Shaping a minibinder against von Willebrand factor A domain-containing protein 5A

The binder covers a leucine- and valine-rich helix near the start of the target chain, along with neighboring loops and a patch carrying acidic side chains. The target is von Willebrand factor A domain-containing protein 5A from Otophysi, possibly just one domain of it.

Target sequence: MDPLLQLVSLLQLVSLQKASGCWELNASLAAVFGKTESEVANHRPAQVDGSVWATVLALIWLYACRSDDQVEWQFVAMKAASWIRSQKPEGLSQCVSDGNVLLGGQVTEGMLGI

The starting minibinder, 84 residues long: RRMSARELLDAMRRIAREHGFPIGPSFERFLERKLREADDSSDGSDEEVAELTDRLLDALYSYFENIRENYLAEAAADDDDDDD

The predicted pose of the binder on its target:
């Protein structure tokens, strides 16, 4: 049961990634994290764009929750990190810190490549 | 109705072929491992397992559509099995 749900969640996350490499902050994405859209939105740092927040969360989820499967999502993660860097976002350290709190991870900007 | 791990893998292979992305050996081993782990846990009701199975096949369809259209389409023209 749990391994099957893990596989479904990974495939769903990848299916939501936009061609640019980002995710939208919406209920479909929050469900991958086991959260409501409101839970995810309420934890977003005020200065951080919604798509940057969503994309950082997706990266944290992959690295913290799916580390055993990294070969399967490494290109997804590379594209997402590249997109984040292209946005030159403010508040990225806070974004990663708050994302770790929300998702129970301990990943660094360096691990995410952003 | 519950599908066996072999029946699920066969269905996933069919979906991948329909999208032009045959499942490569590495991804196939990953899927087999996850399906075997799911069988070993055997903690869901038959209805719950059947529902998750349906969601898995739908998610796999969406996954390959995304990969083909948005992420690997240009790279996939030459060598798509290894880039999955």
């Amino acid at each position: 049961m749990d391994p099957l749900l893990q596989l479904v969640s990974l495939l769903q996350l990848v299916s939501l990634q936009k061609a640019s490499g980002c995710w939208e902050l919406n209920a479909s994405l929050a469900a991958v994290f086991g959260k409501t859209e409101s839970e995810v939105a309420n934890h977003r740092p005020a200065q951080v764009d919604g798509s940057v927040w969503a994309t950082v969360l997706a990266l944290i989820w992959l690295y913290a929750c799916r580390s055993d499967d990294q070969v399967e999502w490494q290109f997804v993660a590379m594209k997402a990190a590249s997109w984040i860097r292209s946005q030159k976002p403010e508040g990225l350290s806070q974004c990663v810190s708050d994302g770790n709190v929300l998702l129970g991870g301990q990943v660094t900007e360096g691990m995410l490549g952003i | 109705r519950r599908m066996s791990a072999r029946e699920l893998l066969d269905a996933m292979r069919r979906i991948a072929r329909e999208h032009g992305f045959p499942i490569g050996p590495s991804f196939e081993r990953f899927l087999e491992r996850k399906l075997r782990e799911a069988d070993d846990s055997s903690d869901g009701s038959d209805e719950e397992v059947a529902e998750l199975t349906d969601r898995l096949l739908d998610a796999l369809y969406s996954y390959f559509e995304n990969i083909r259209e948005n992420y690997l389409a240009e790279a996939a023209a030459d060598d798509d099995d290894d880039d999955d």

Nothing here is measured in the laboratory, and all structures and effects on binding are a model's predictions. The binder meets the target mainly through its second and third helices. Each step mutates the working design, meaning the best binder so far, and mutations carry forward only when the variant ranks higher.

What happens with Leu52 to Ala and Leu56 to Tyr? Both sit in the third helix, Leu52 against target Leu4 and Leu5, and Leu56 against target Leu7 and Val8. Predicted binding is essentially unchanged. Ala52 only grazes the target, while Tyr56 rests on target Leu4 and Leu7, so the larger ring may make up for the smaller neighbor.

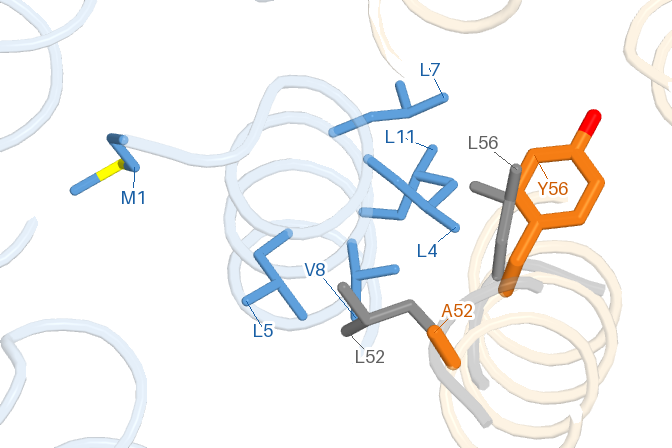
Leu52 to Ala and Leu56 to Tyr near target Leu4, Leu5, Leu7 and Val8, with old side chains gray, new ones orange and target residues blue. Throughout, dashed lines are the polar contacts of just the one model drawn; some don't hold up in repeat predictions, and the text doesn't count them.

How do Glu37 to Ala, Ala38 to His and Ala73 to Glu fare together? In the second helix, Glu37 touches target Pro3 and Ala38 target Leu4; Ala73, in the third, has no stable contact. The variant ranks about level. Ala37 and His38 keep those partners, His38 adds a hydrogen bond to target Asp2, and Glu73 brushes target Ala19, with no evident net benefit.

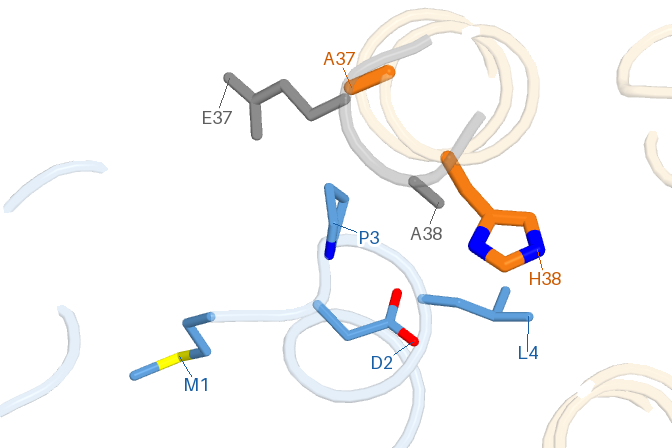
Glu37 to Ala and Ala38 to His beside target Asp2, Pro3 and Leu4.

What about Glu37 to Ala alone, shortening the side chain that lies on target Pro3? Predicted binding stays much the same. Alanine still reaches the proline, suggesting that this contact needs no acidic group. A salt bridge also appears between binder Glu74 and target Lys79.

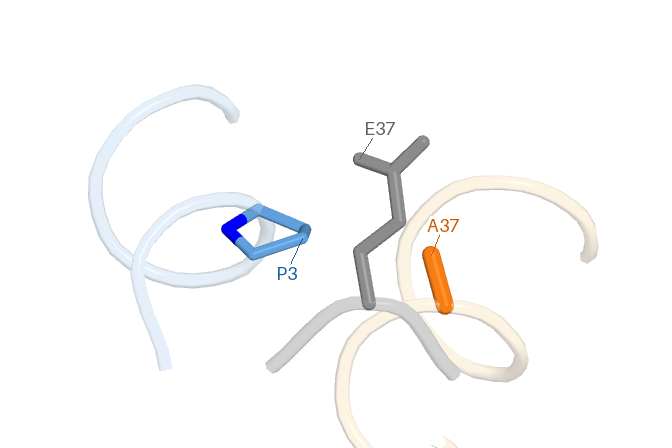
Glu37 to Ala next to target Pro3.

What follows from Ala59 to Arg and Asn66 to Asp in the third helix? Ala59 sits against target Leu11, and Asn66 hydrogen bonds to the target backbone at Val14, Ser15 and Gln17. The variant is far less likely to bind, by the model, and cannot be placed reliably. Arginine may crowd a tight nonpolar site, and aspartate cannot donate hydrogen bonds as asparagine's amide does; either could be responsible.

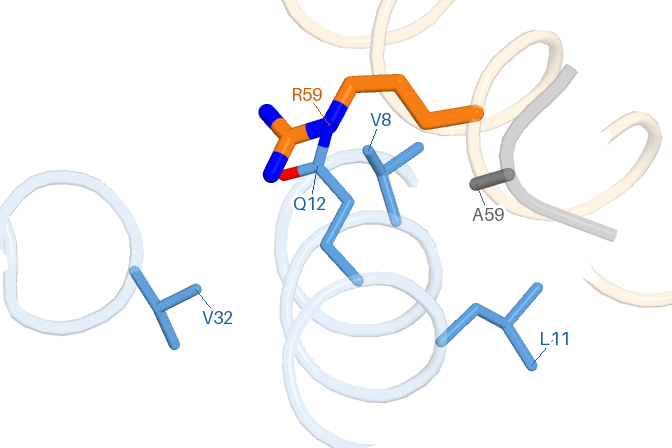
Ala59 to Arg, overlaid on the working design's pose, near target Val8, Leu11 and Gln12.

How does the model judge Ser26 to Met with Asp83 to Leu? Ser26, in the second helix, grazes target Glu72, while Asp83 in the tail has no lasting contact. Predicted binding is reduced. The binder's placement becomes uncertain, so contacts cannot explain the drop, though methionine offers no charge to complement the nearby acid.

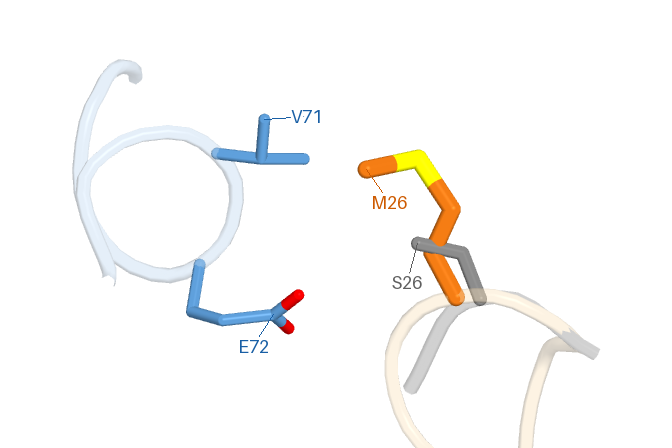
Ser26 to Met, overlaid on the working design's pose, beside target Val71 and Glu72.

And Ser26 to Val, at the same spot by target Glu72, paired with Glu48 to Trp at a third-helix position with no steady partner? This variant ranks lower. Val26 skims target Val71 and Glu72, and Trp48 hydrogen bonds to target Asp2. Binder Asn70 and Glu74 also gain polar links to the target, so the contacts leave the decline unexplained.

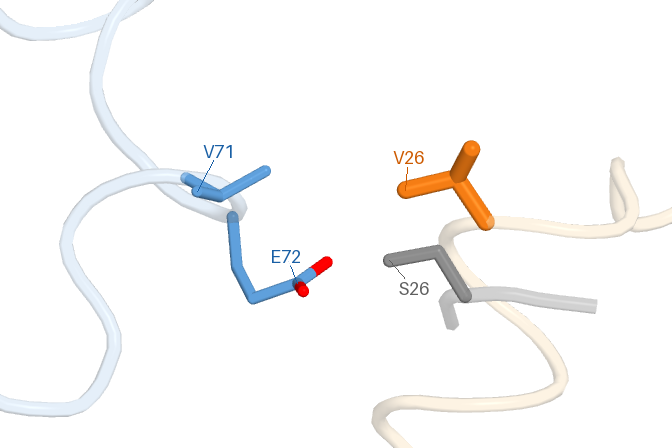
Ser26 to Val beside target Val71 and Glu72.

What comes of Phe27 to Arg and Gly44 to Leu? Phe27, in the second helix, lightly touches target Glu72, and Gly44, in the following loop, makes no stable contact. Predicted binding is improved, and this becomes the working design. Arg27 forms a salt bridge with target Glu72, Leu44 meets target Asp2, and binder Leu35 settles against target Leu7. A positive charge plausibly suits the glutamate better than an aromatic ring, although either mutation could contribute.

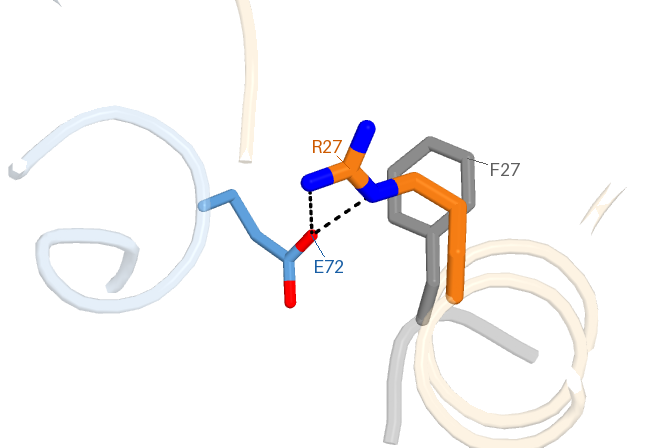
Phe27 to Arg next to target Glu72.

What does Ala38 to His do by itself, replacing the methyl group that rests on target Leu4? It is predicted to boost binding and is kept. His38 lies against target Asp2, Pro3 and Leu4 and hydrogen bonds to the aspartate, so its polar ring seems to suit this partly charged edge. Its earlier neutral showing may reflect the accompanying mutations or the different background.

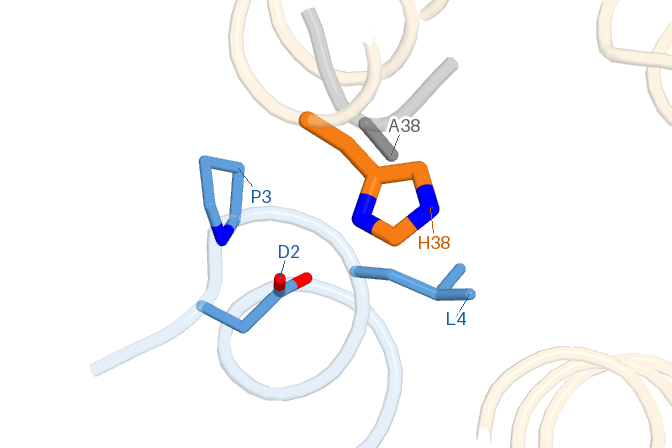
Ala38 to His among target Asp2, Pro3 and Leu4.

Where do Phe30 to Asn and Asn70 to Lys lead? Phe30, in the second helix, spans target Leu7, Asp69 and Glu72, while Asn70, in the third, touches target Ala19. The variant ranks far lower, with no dependable binding arrangement. Losing the ring's broad nonpolar surface is a likely cause, but the lysine's effect cannot be separated from it.

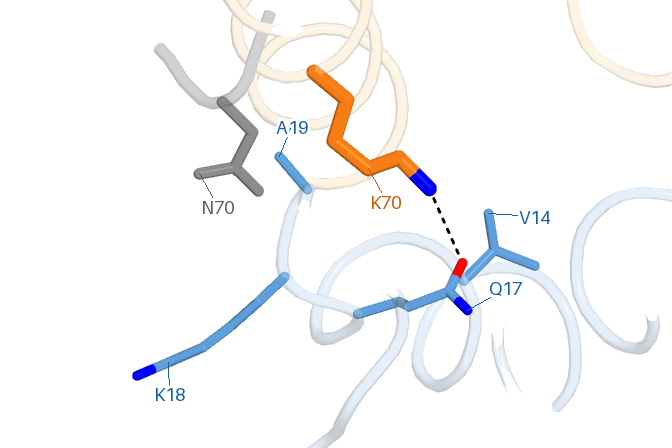
Asn70 to Lys near target Gln17, Lys18 and Ala19.

What is the effect of Ser26 to Arg with Ser62 to Ala? Ser26 now has no steady partner, and Ser62, in the third helix, brushes target Ser15. The variant is more likely to bind, by the model, and both mutations carry forward. Arg26 lies on target Val71 and forms a salt bridge with target Glu72, while Ala62 keeps the same faint contact. Charge pairing probably helps, which would fit the lack of gain in the methionine and valine variants.

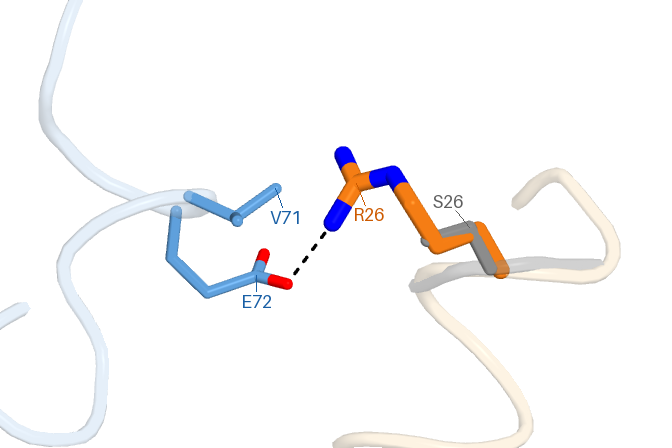
Ser26 to Arg beside target Val71 and Glu72.

How do Leu8 to Ile, Leu52 to Ala and Tyr63 to Phe combine? Leu8, in the first helix, grazes target Leu4; in the third, Leu52 covers target Leu4 and Leu5, and Tyr63 target Leu11 and Val14. The variant ranks higher and becomes the working design.

Ile8 has no stable contact, Ala52 retains target Leu4, and Phe63 adds target Ser15 to the ring's partners. Binder Leu35 and Leu44 gain contact with target Leu7 and Leu5, respectively, while binder Arg33 loses its salt bridge to target Asp69 and binder Asn70 its hydrogen bond to the backbone of target Ala19. Closer nonpolar packing may outweigh these losses, but no single mutation can be credited.

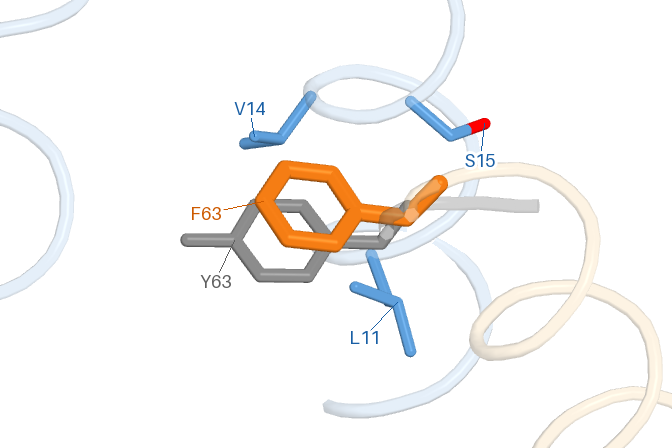
Tyr63 to Phe by target Leu11, Val14 and Ser15.

What does Asp46 to Glu bring, at a third-helix position without a regular target partner? Predicted binding is about the same. Glu46 makes no lasting contact either, and keeping the negative charge probably disturbs little.

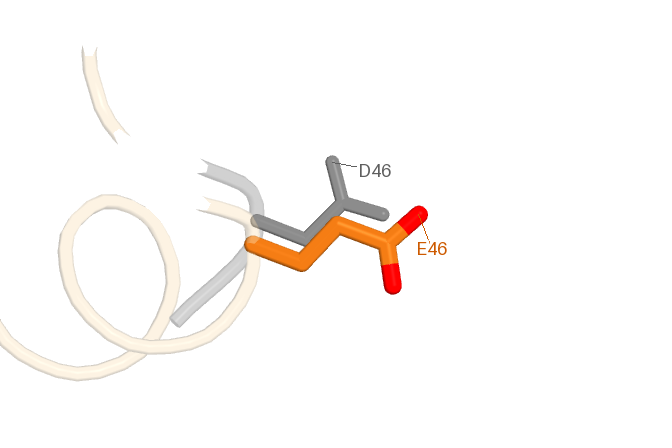
Asp46 to Glu, with no target residue close enough to draw.

What results from Leu35 to Ala and Glu69 to Lys? Leu35 reaches from the second helix to target Leu7, while binder Glu69, in the third, has no steady contact. Predicted binding is sharply reduced. Neither new residue engages the target. Alanine probably leaves a gap in the nonpolar interface, though the charge reversal may also matter.

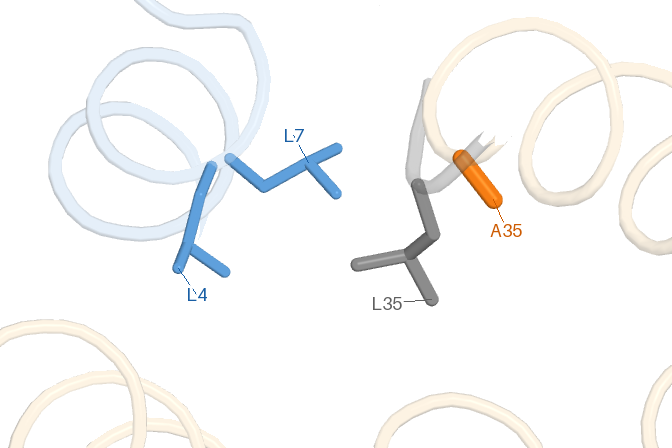
Leu35 to Ala near target Leu4 and Leu7.

How does Phe21 to Val fare, at a loop position with no stable target contact? It is predicted to diminish binding greatly. Val21 has no partner either, yet binder Leu31, Lys34 and Leu35 all lose contact with target Leu7. New polar links, from binder Arg33, Asn66 and Tyr71 to target Asp69, Val14 and Gln17, do not compensate. Phe21 may support the fold that holds the second helix in position.

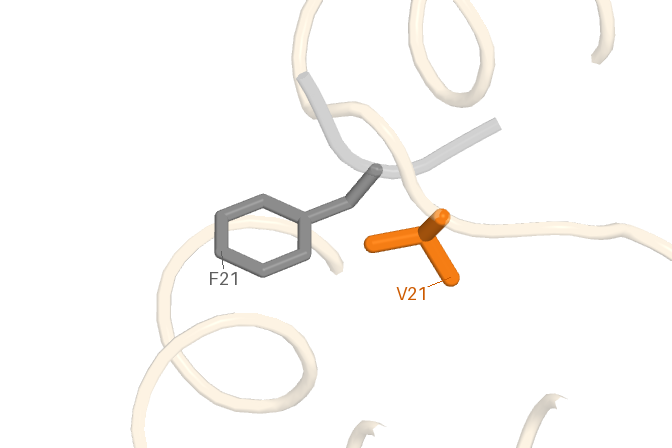
Phe21 to Val, with no target residue within drawing range.

What about Leu44 to Gln with Leu56 to Glu? Leu44 touches target Asp2 and Leu5 from its loop, and Leu56 covers target Leu7 and Val8. The variant ranks much lower, and the model finds no convincing placement. Since a variant with Tyr56 is tolerated, burying a charge seems a likelier problem than losing leucine's exact shape. Gln44 may add to the cost.

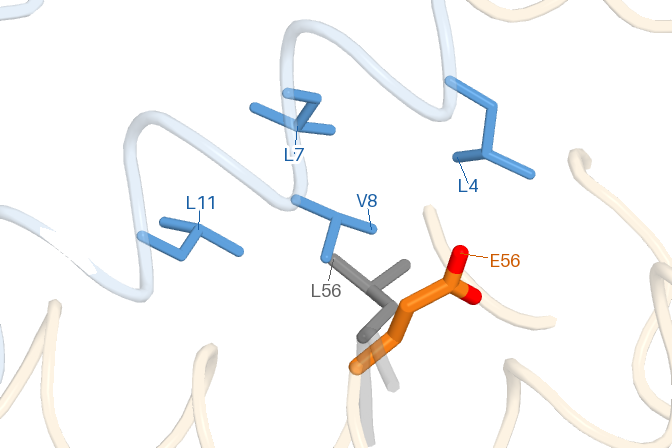
Leu56 to Glu near target Leu4, Leu7, Val8 and Leu11.

What happens when Phe21 to Val and Leu35 to Ala accompany Arg55 to Lys? Phe21 has no steady partner, Leu35 meets target Leu7, and Arg55, in the third helix, lies on target Val8. By the model, this variant is much less likely to bind. Lys55 keeps that contact, but Val21 and Ala35 hold none, and binder Lys34, His38 and Leu44 each lose some packing. The two smaller nonpolar residues are the likely cause, especially as Val21 is damaging alone.

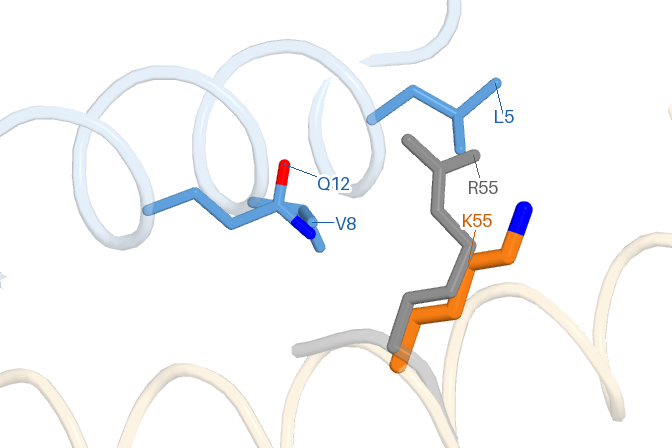
Arg55 to Lys near target Leu5, Val8 and Gln12.

What if Arg55 to Lys, over target Val8, comes instead with Asp43 to Thr, at a loop position that skims target Asp2? The ranking hardly moves. Thr43 stays in faint contact with that aspartate, and Lys55 only brushes target Val8 and Gln12, suggesting that arginine is not essential here.

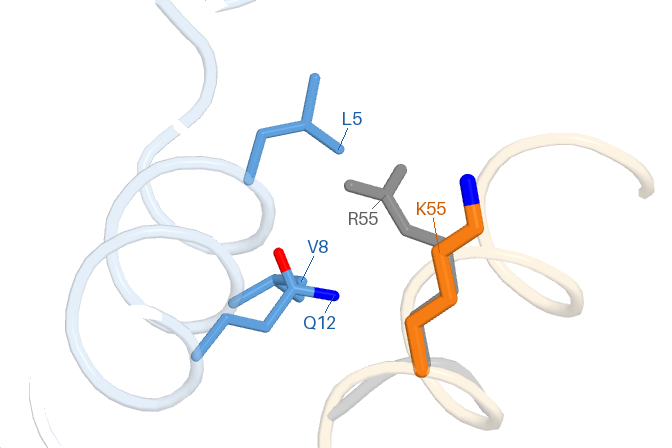
Arg55 to Lys alongside target Leu5, Val8 and Gln12.

How do Phe30 to Lys, Leu35 to Lys and Ala59 to Leu affect the design? Phe30 contacts target Leu7, Asp69 and Glu72, Leu35 shares target Leu7, and Ala59 meets target Leu11 and Gln12. Predicted binding is greatly reduced, and the complex has no reliable geometry. The lysines may bring charge onto a nonpolar surface, and leucine, like arginine earlier, may be too bulky at binder position 59. Their separate effects are unknown.

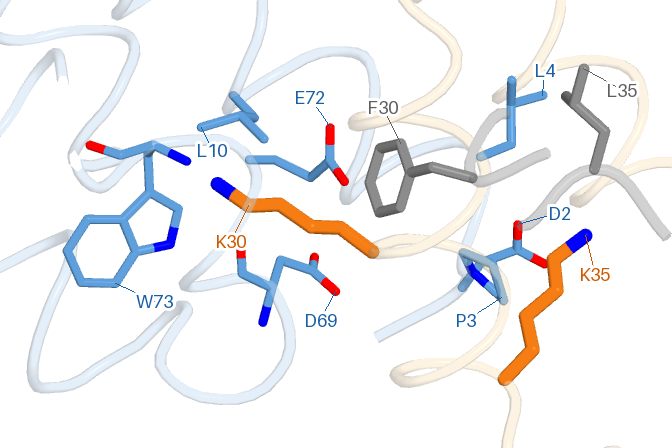
Phe30 to Lys and Leu35 to Lys, overlaid on the working design's pose, near target Leu4, Asp69 and Glu72.

What do Leu35 to Met and Thr53 to Ala produce? Leu35 rests on target Leu7, and Thr53, in the third helix, grazes target Leu4. Predicted binding is practically unchanged, so the working design stays. Met35 lies against target Leu4, as does binder Ile8, while Ala53 touches it lightly. Another long nonpolar side chain can apparently stand in for leucine.

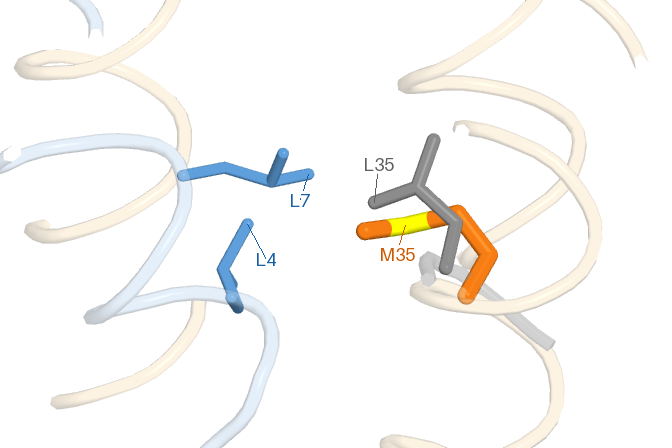
Leu35 to Met near target Leu4 and Leu7.

The best design overall carries Leu8 to Ile, Ser26 to Arg, Phe27 to Arg, Ala38 to His, Gly44 to Leu, Leu52 to Ala, Ser62 to Ala and Tyr63 to Phe. It ranks far higher than the starting design, and its interface is predicted with confidence.

Its sequence: RRMSAREILDAMRRIAREHGFPIGPRRERFLERKLREHDDSSDLSDEEVAEATDRLLDALYAFFENIRENYLAEAAADDDDDDD

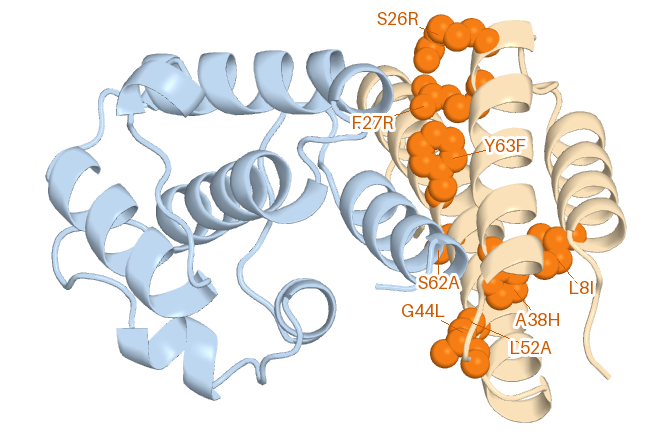
The whole final complex, with the target pale blue, the binder pale orange and side chains that differ from the start as orange spheres.

The predictions favor a binder that covers target Leu4, Leu7, Val8, Leu11 and Val14 with nonpolar side chains. Binder Phe30, Leu31, Leu35, Leu56, Leu60 and Phe63 supply most of that surface, with small alanines at 52 and 59. Methionine at 35 and tyrosine at 56 appear tolerable, and Phe21 is worth keeping even without a target contact.

Around this core, the favored design offers Arg26 and Arg27 to target Glu72, Lys34 to target Asp69, His38 and Leu44 to the edge around target Asp2, and the amide of Asn66 to the target backbone. The predictions argue against shrinking binder positions 21 or 35, placing polar or charged groups at 30, 35 or 56, adding bulk at 59, and putting an acid at 66. Of these warnings, only the one for position 21 rests on a mutation tested alone.